Substitutions in a minibinder against acylphosphatase

The target is acylphosphatase from Candidatus Azambacteria.

Target sequence: MKKRITIIIYGLVQGVFFRVEAKEKAKLLGLVGWAGNEDGSVKIVAEGEEGALNQLLEWCRKGPAGARIDKVEVNWQEATQEFERFRIV

Starting binder sequence: RKITPEEKERGHEISDKADEVFQKDPKSEEAKALIIELIDYVLKLEELEKSKKKLRELREKVLKHFGEDPEKTEDTLDKVRALMRDLYLRSQQ

In silico complex, binder last:
């Protein structure tokens, strides 16, 4: 069953290739959506299978090697199916 | 050689700008120019010949095919950023 997750990651998360690694992980998991920078945070919107979305979320809690994760906000929603690929914005 | 914090930040700045312009207008000359600028910036910092060769190949793809298929251009940009990440990680060792 397809869902949507919105993830906002706070900390030292910009300038550490967070969006690049998030895209790589999302593509391996078969997820679509986007990752972008937002006011010092990283925001990820992803759609796909709930299990794959949970794996992306678990990865986000750890982040790339250079990141420090201070807080992760999560919101689950119904999938809109508006995305065809995972993009960095 | 070590890459300075200022050099790393400049690379991120070019990458972010290229993304912004490309997503708004994936066929624009500005987007093309920024992607080429990013590749050239990474080439300037890169010392491994294998990585330089790959960057030059990506550069030629952009010059030859930009505007034909935005998805292929996006894939090229992804590969450039992966090479930049590998460079930055190596420079920290």
């Amino acid at each position: 069953m397809k869902k949507r997750i919105t993830i906002i990651i706070y900390g030292l998360v910009q300038g550490v290739f967070f969006r690049v690694e998030a895209k790589e992980k999302a593509k391996l998991l078969g997820l679509v959506g986007w990752a972008g920078n937002e006011d010092g945070s990283v925001k990820i919107v992803a759609e796909g299978e709930e299990g794959a979305l949970n794996q992306l979320l678990e990865w986000c809690r750890k982040g790339p090697a250079g990141a420090r994760i201070d807080k992760v906000e999560v919101n689950w929603q119904e999938a809109t199916q508006e995305f065809e690929r995972f993009r960095i914005v | 050689r070590k890459i300075t914090p200022e050099e790393k930040e400049r690379g991120h700045e070019i990458s972010d700008k290229a993304d912004e312009v490309f997503q708004k207008d994936p066929k624009s000359e500005e987007a093309k120019a920024l992607i080429i600028e990013l590749i050239d910036y990474v080439l300037k910092l890169e010392e491994l010949e294998k990585s330089k060769k790959k960057l030059r190949e990506l550069r030629e793809k952009v010059l030859k095919h930009f505007g034909e298929d935005p998805e292929k251009t996006e894939d090229t940009l992804d590969k450039v950023r992966a090479l930049m990440r590998d460079l930055y990680l190596r420079s920290q060792q």

All structures and binding outcomes here come from computation, not from measurement.

Step 1. Gln23 to Asn, in binder helix 1, is worth a look, because it greatly improves predicted binding over the starting design. Gln23 hydrogen bonds to the backbone of target Ile88. Asn keeps that bond and adds one to target Arg87, while binder Glu71 gains a salt bridge with target Arg85. The shorter amide seems to fit this spot better. The variant becomes the reference, the best design so far, on which the next substitution is made.

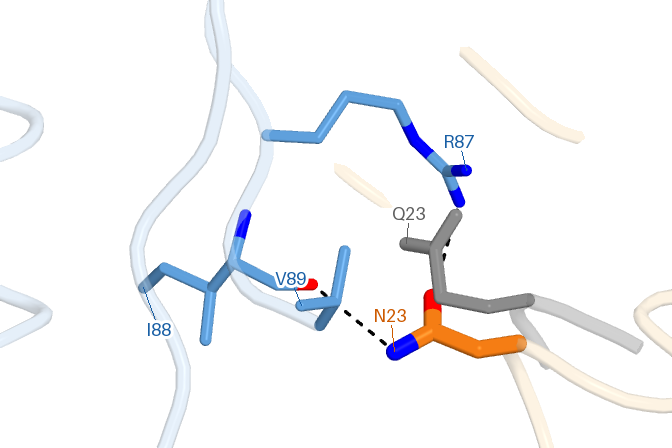
Binder Gln23 to Asn, with the old side chain gray, the new one orange, and target Arg87, Ile88 and Val89 blue. Here and below, any dashes link polar atoms that lie close in one sampled model; a bond that most other predictions lack is treated as absent in the text.

Step 2. After Asp19 to Gln in helix 1, the modelled interface is plausibly more stable. Asp19 only grazes target Arg19 and Ile88, whereas Gln lies against Ile88 and hydrogen bonds to its backbone. Its extra reach and its ability to donate a hydrogen bond probably account for the gain. Gln19 joins the reference.

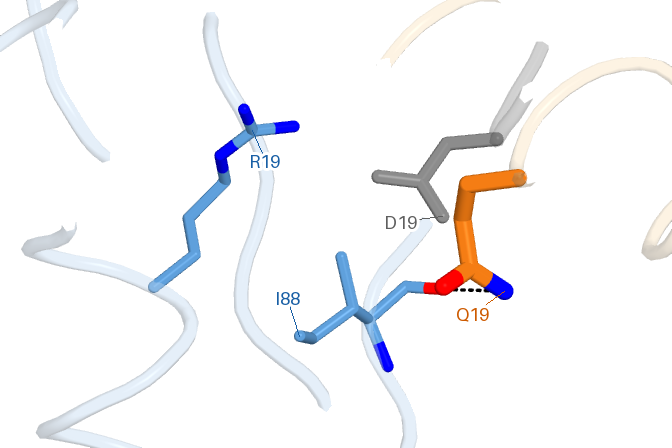
Binder Asp19 to Gln, beside target Arg19 and Ile88.

Step 3. The Gln19 to Ile variant shows sharply reduced predicted binding. It cannot be placed reliably on the target, so its contacts are unknown. A branched hydrocarbon side chain cannot replace the hydrogen bond to the backbone of target Ile88, which may be part of the cost. Gln19 stays.

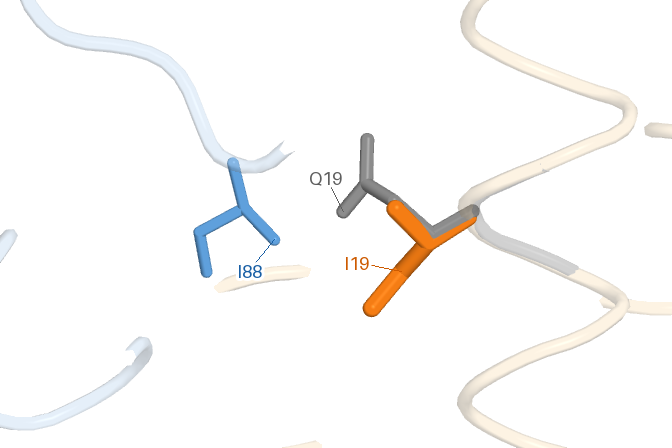
Binder Gln19 to Ile near target Ile88, with the variant laid onto the earlier design's pose.

Step 4. Once Asn23 to His in helix 1 and Glu74 to Ala in helix 4 are made, the binder is expected to grip the target far more loosely than the reference does. His23 rests on target Val89 but lacks the hydrogen bonds to Arg87 and Ile88. Ala74 gives up salt bridges with target Lys23, Arg85 and Arg87, and a new bridge from binder Glu71 to target Arg87 apparently cannot compensate. The cost cannot be divided between the substitutions, and neither is kept.

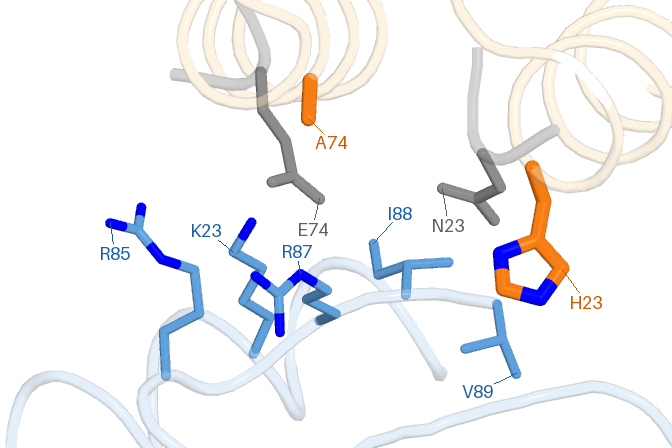
Binder Asn23 to His and Glu74 to Ala, with target Lys23, Arg85, Arg87, Ile88 and Val89.

Step 5. The variant with Glu71 to Asp and Tyr88 to Lys, both in helix 4, is predicted to bind much more weakly than the reference. Asp71 forms a salt bridge with target Arg85, which Glu71 only brushes in the reference. Lys88 still meets target Phe17, but puts a charged chain where an aromatic ring was. That swap, or the lost hydrogen bond from binder Asn23 to target Arg87, could explain the drop, though neither substitution is isolated. Both are discarded.

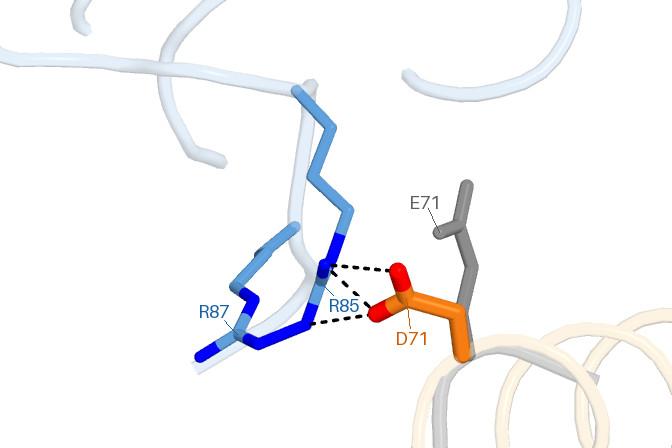
Binder Glu71 to Asp, near target Arg85 and Arg87.

Step 6. Ala82 to Leu in helix 4 merits attention, because it improves computed binding. Ala82 hardly reaches target Glu24. Leu settles against both Val20 and Glu24, and binder Asp78 also comes to rest on target Val20. The larger nonpolar side chain probably fills spare room against this target helix. Leu82 is carried forward.

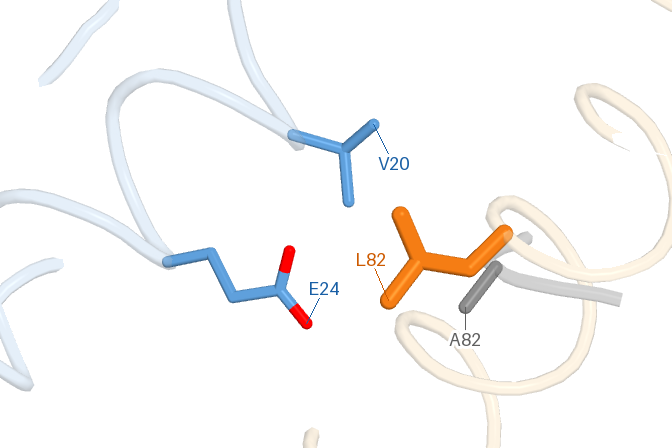
Binder Ala82 to Leu, with target Val20 and Glu24.

Step 7. The modelled interface after Met84 to Phe in helix 4 is plausibly as stable as before. Either hydrophobic side chain sits against target Phe17. Binder Lys8 gains a hydrogen bond to the backbone of target Gly15, while binder Asn23, Glu74 and Asp78 lose their respective links to target Ile88, Lys23 and Val20. These shifts have little apparent net effect, and the reference keeps Met84.

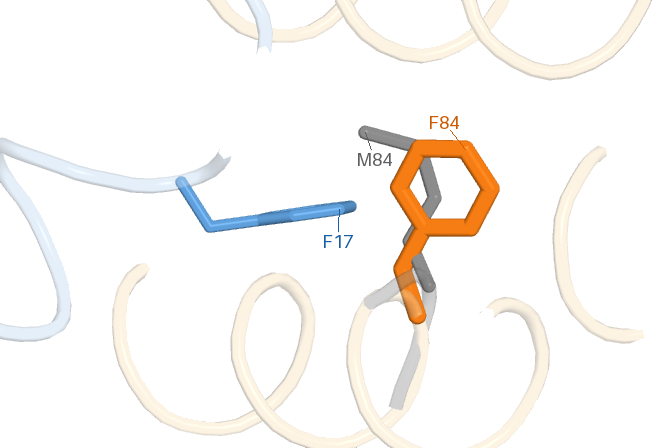
Binder Met84 to Phe, beside target Phe17.

Step 8. The Glu74 to Trp variant shows greatly reduced predicted binding. Trp lies on target Arg87 and hydrogen bonds to the Ile88 backbone, but the salt bridges from this position to target Lys23, Arg85 and Arg87 disappear. Binder Asn23, Asp75 and Asp78 also lose contacts, while Gln19 and Glu71 gain some. A bulky neutral ring seems a poor exchange for an acid facing a basic patch. Glu74 stays.

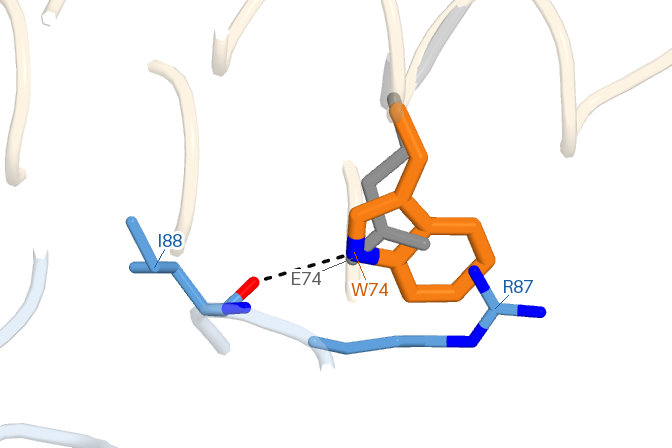
Binder Glu74 to Trp near target Arg87 and Ile88, with the old binder laid onto the new pose.

Step 9. Once Arg85 to Trp is made in binder helix 4, the predicted grip is far looser than that of the reference. Binder Arg85 lies along target Phe17 and Glu21 and pairs its charge with Glu21. The Trp variant has no dependable docked arrangement, so lost charge and excess bulk are only possible explanations. The reference is unchanged.

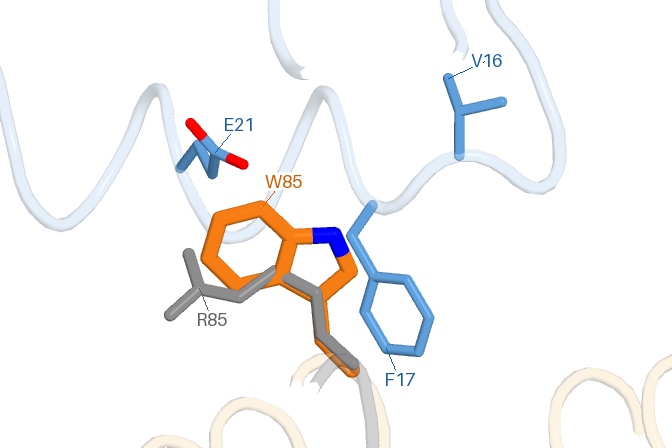
Binder Arg85 to Trp, with target Val16, Phe17 and Glu21.

Step 10. The variant with Lys8 to Leu in helix 1 and Arg81 to Lys in helix 4 is expected to bind more strongly than the reference. Lys8 has no lasting target contact, whereas Leu8 nestles against target Phe17. Lys81 touches target Val20 just as Arg did. Binder Leu89 now reaches target Ala65, and binder Tyr88 leaves Phe17. The new hydrophobic contact at position 8 is a plausible contributor, but neither substitution is tested alone. Both enter the reference.

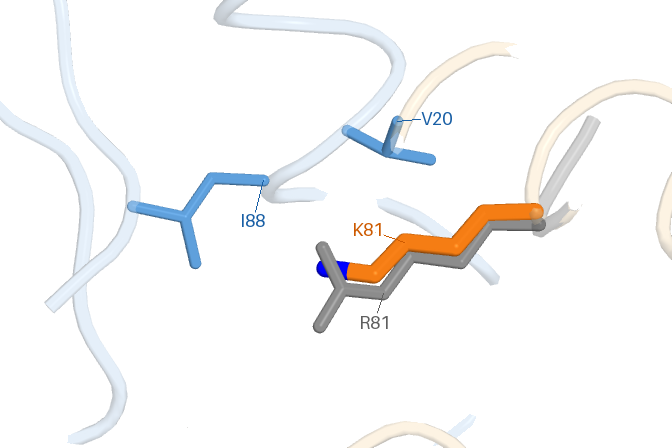
Binder Arg81 to Lys, with target Val20 and Ile88.

Step 11. Leu82 to Phe is worth noting, because it impairs predicted binding. Phe meets the same target residues, Val20 and Glu24, while binder Leu89 slips off target Ala65. The contacts say little about the cause. Since Leu outperforms both Ala and Phe, the site may prefer a medium-sized aliphatic side chain. Leu82 remains.

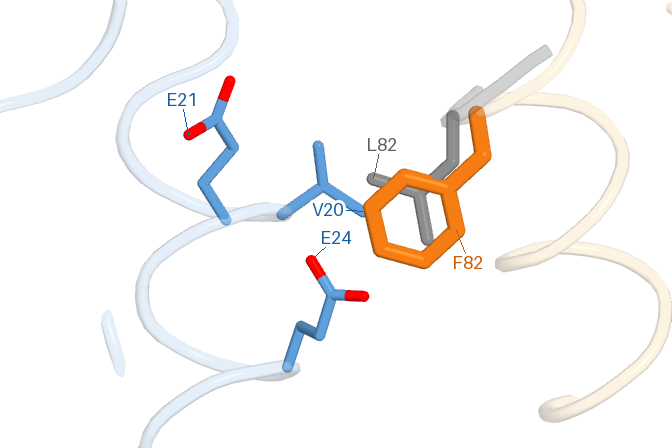
Binder Leu82 to Phe, with target Val20, Glu21 and Glu24.

Step 12. After Glu71 to Ser, the computed interface is plausibly about as stable as before. Glu71 leans on target Arg85, whereas Ser makes no persistent contact. Binder Leu89 also parts from target Ala65. Neither contact appears to contribute much, and the reference retains Glu71.

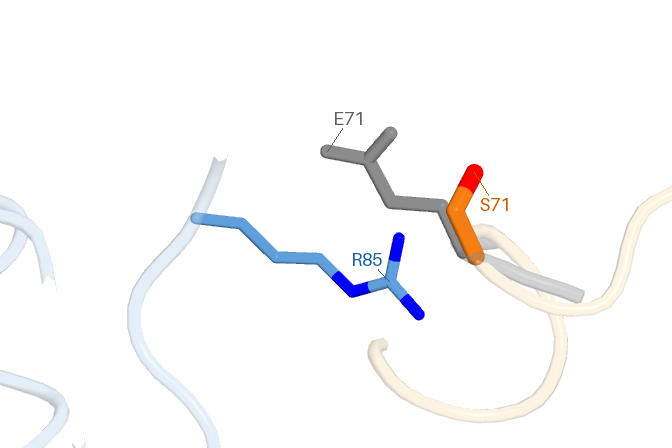
Binder Glu71 to Ser, near target Arg85.

Step 13. The binder Arg85 to Tyr variant shows much reduced predicted binding. Tyr still covers target Phe17 and Glu21, and it hydrogen bonds to Glu21 and the Ala65 backbone. Binder Tyr88 returns to target Phe17 as binder Leu89 leaves Ala65. The salt bridge with Glu21 is gone, however. With Trp also faring badly, the positive charge is probably what these aromatic residues cannot replace. Arg is kept.

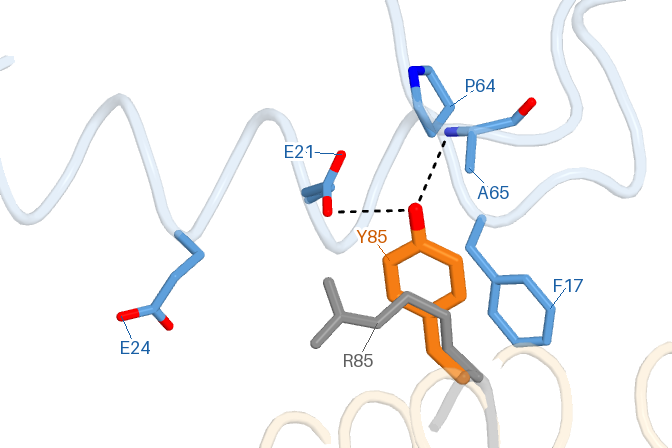
Binder Arg85 to Tyr, with target Phe17, Glu21, Glu24, Pro64 and Ala65.

Step 14. Once Met84 to Phe is made again, now alongside Leu8 and Lys81, the binder is predicted to grip about as tightly as the reference does. Phe takes over the contact with target Phe17, and this time nothing shifts elsewhere. Pairing two aromatic rings offers no evident advantage in either background, so Met84 stays.

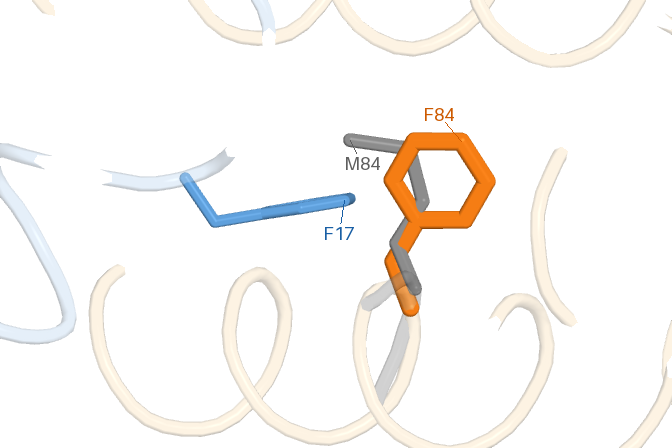
Binder Met84 to Phe, with target Phe17.

Step 15. The Met84 to Leu variant is expected to bind on par with the reference. Leu, like Met and Phe, rests against target Phe17. This position seems to accept hydrophobic side chains of quite different shapes. The substitution is not adopted.

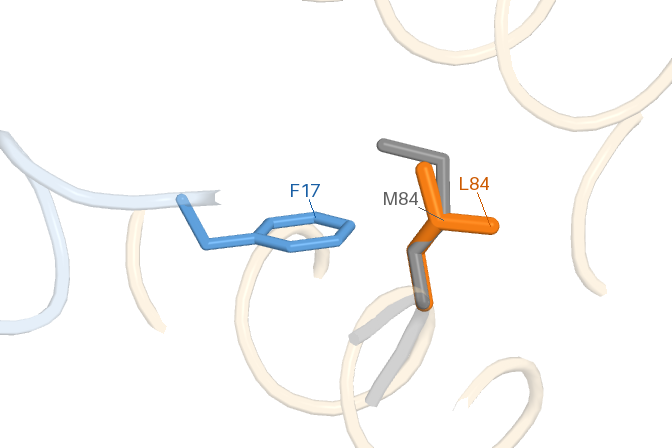
Binder Met84 to Leu, beside target Phe17.

Step 16. Glu74 to Arg deserves a look, because it impairs modelled binding. Arg touches target Arg87 and hydrogen bonds to the Ile88 backbone, but trades the Glu salt bridges for a positive charge close to Arg87. Binder Asn23 loses its hydrogen bonds and Asp75 its salt bridge. Binder Gln19 and Asn23 gain contact with target Val89, and binder Glu71 bridges to target Arg85. As with Trp, the new contacts seem unable to make up for the missing acid. Glu74 is retained.

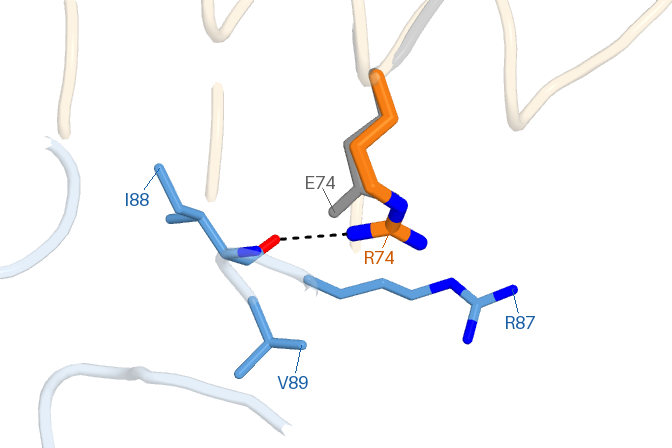
Binder Glu74 to Arg near target Arg87, Ile88 and Val89, with the old binder laid onto the new pose.

Step 17. The predicted interface after Leu89 to Ser in helix 4 is plausibly as stable as before. Leu89 touches target Ala65, and the small polar Ser finds no regular partner. This suggests that the Ala65 contact is dispensable and is unlikely to explain steps 10, 11 or 13. The reference keeps Leu89.

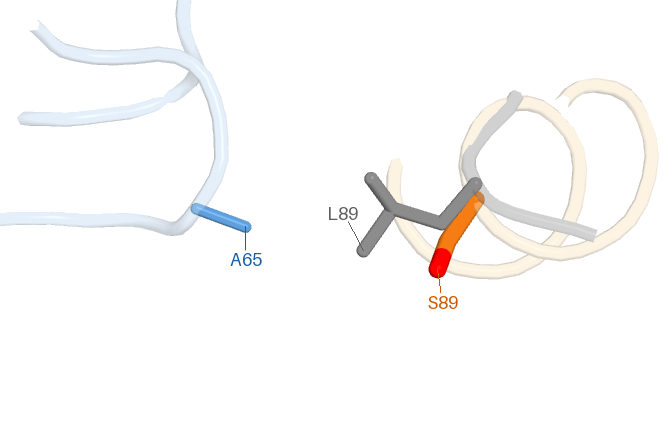
Binder Leu89 to Ser, near target Ala65.

Step 18. The Asp75 to Tyr variant, altered in helix 4, shows essentially unchanged predicted binding. Asp75 forms a salt bridge with target Lys27, which Tyr only skims. Binder Glu71, Glu74 and Leu89 also lose their respective contacts with target Arg85, Arg87 and Ala65. The contacts do not explain why these losses cost so little. Asp75 stays.

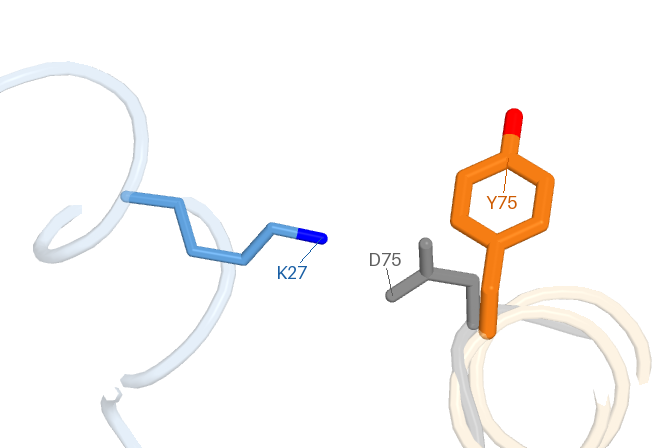
Binder Asp75 to Tyr, beside target Lys27.

The best design overall is the reference from step 10, which carries Lys8 to Leu, Asp19 to Gln, Gln23 to Asn, Arg81 to Lys and Ala82 to Leu. It is predicted to bind far better than the start, and its interface is modelled with confidence.

Final binder sequence: RKITPEELERGHEISDKAQEVFNKDPKSEEAKALIIELIDYVLKLEELEKSKKKLRELREKVLKHFGEDPEKTEDTLDKVKLLMRDLYLRSQQ

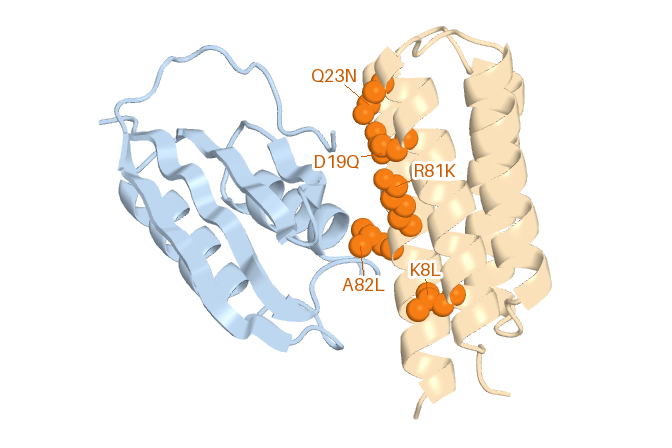
The whole final complex, with the target pale blue, the binder pale orange and side chains that differ from the start as orange spheres.

The predictions favor a binder whose helix 4 matches the target's charges at two places. Binder Glu74 faces target Lys23, Arg85 and Arg87, and binder Arg85 pairs with target Glu21 while lying on Phe17. On helix 1 they favor amides near the target's C-terminus, with Gln19 against target Ile88 and the shorter Asn23 hydrogen bonding to target Arg87 and the Ile88 backbone.

They also favor moderate hydrophobic cover, with binder Leu82 on target Val20 and Met, Leu or Phe at binder position 84 on target Phe17. Binder Leu8 and Lys81, which touch the same patch, are favored as a pair. Binder His12, Asp16 and Asp78 engage target Gly15, Arg19 and Lys23 respectively in both the starting and final designs, but their importance is untested.

The predictions disfavor replacing the acid at binder position 74, an aromatic residue at 85, Ile at 19 and Phe at 82. The pairs His23 with Ala74 and Asp71 with Lys88 also fare badly. Ser71, Tyr75 and Ser89 are each tolerated, so a contact seen in a model is not always one that predicted binding depends on.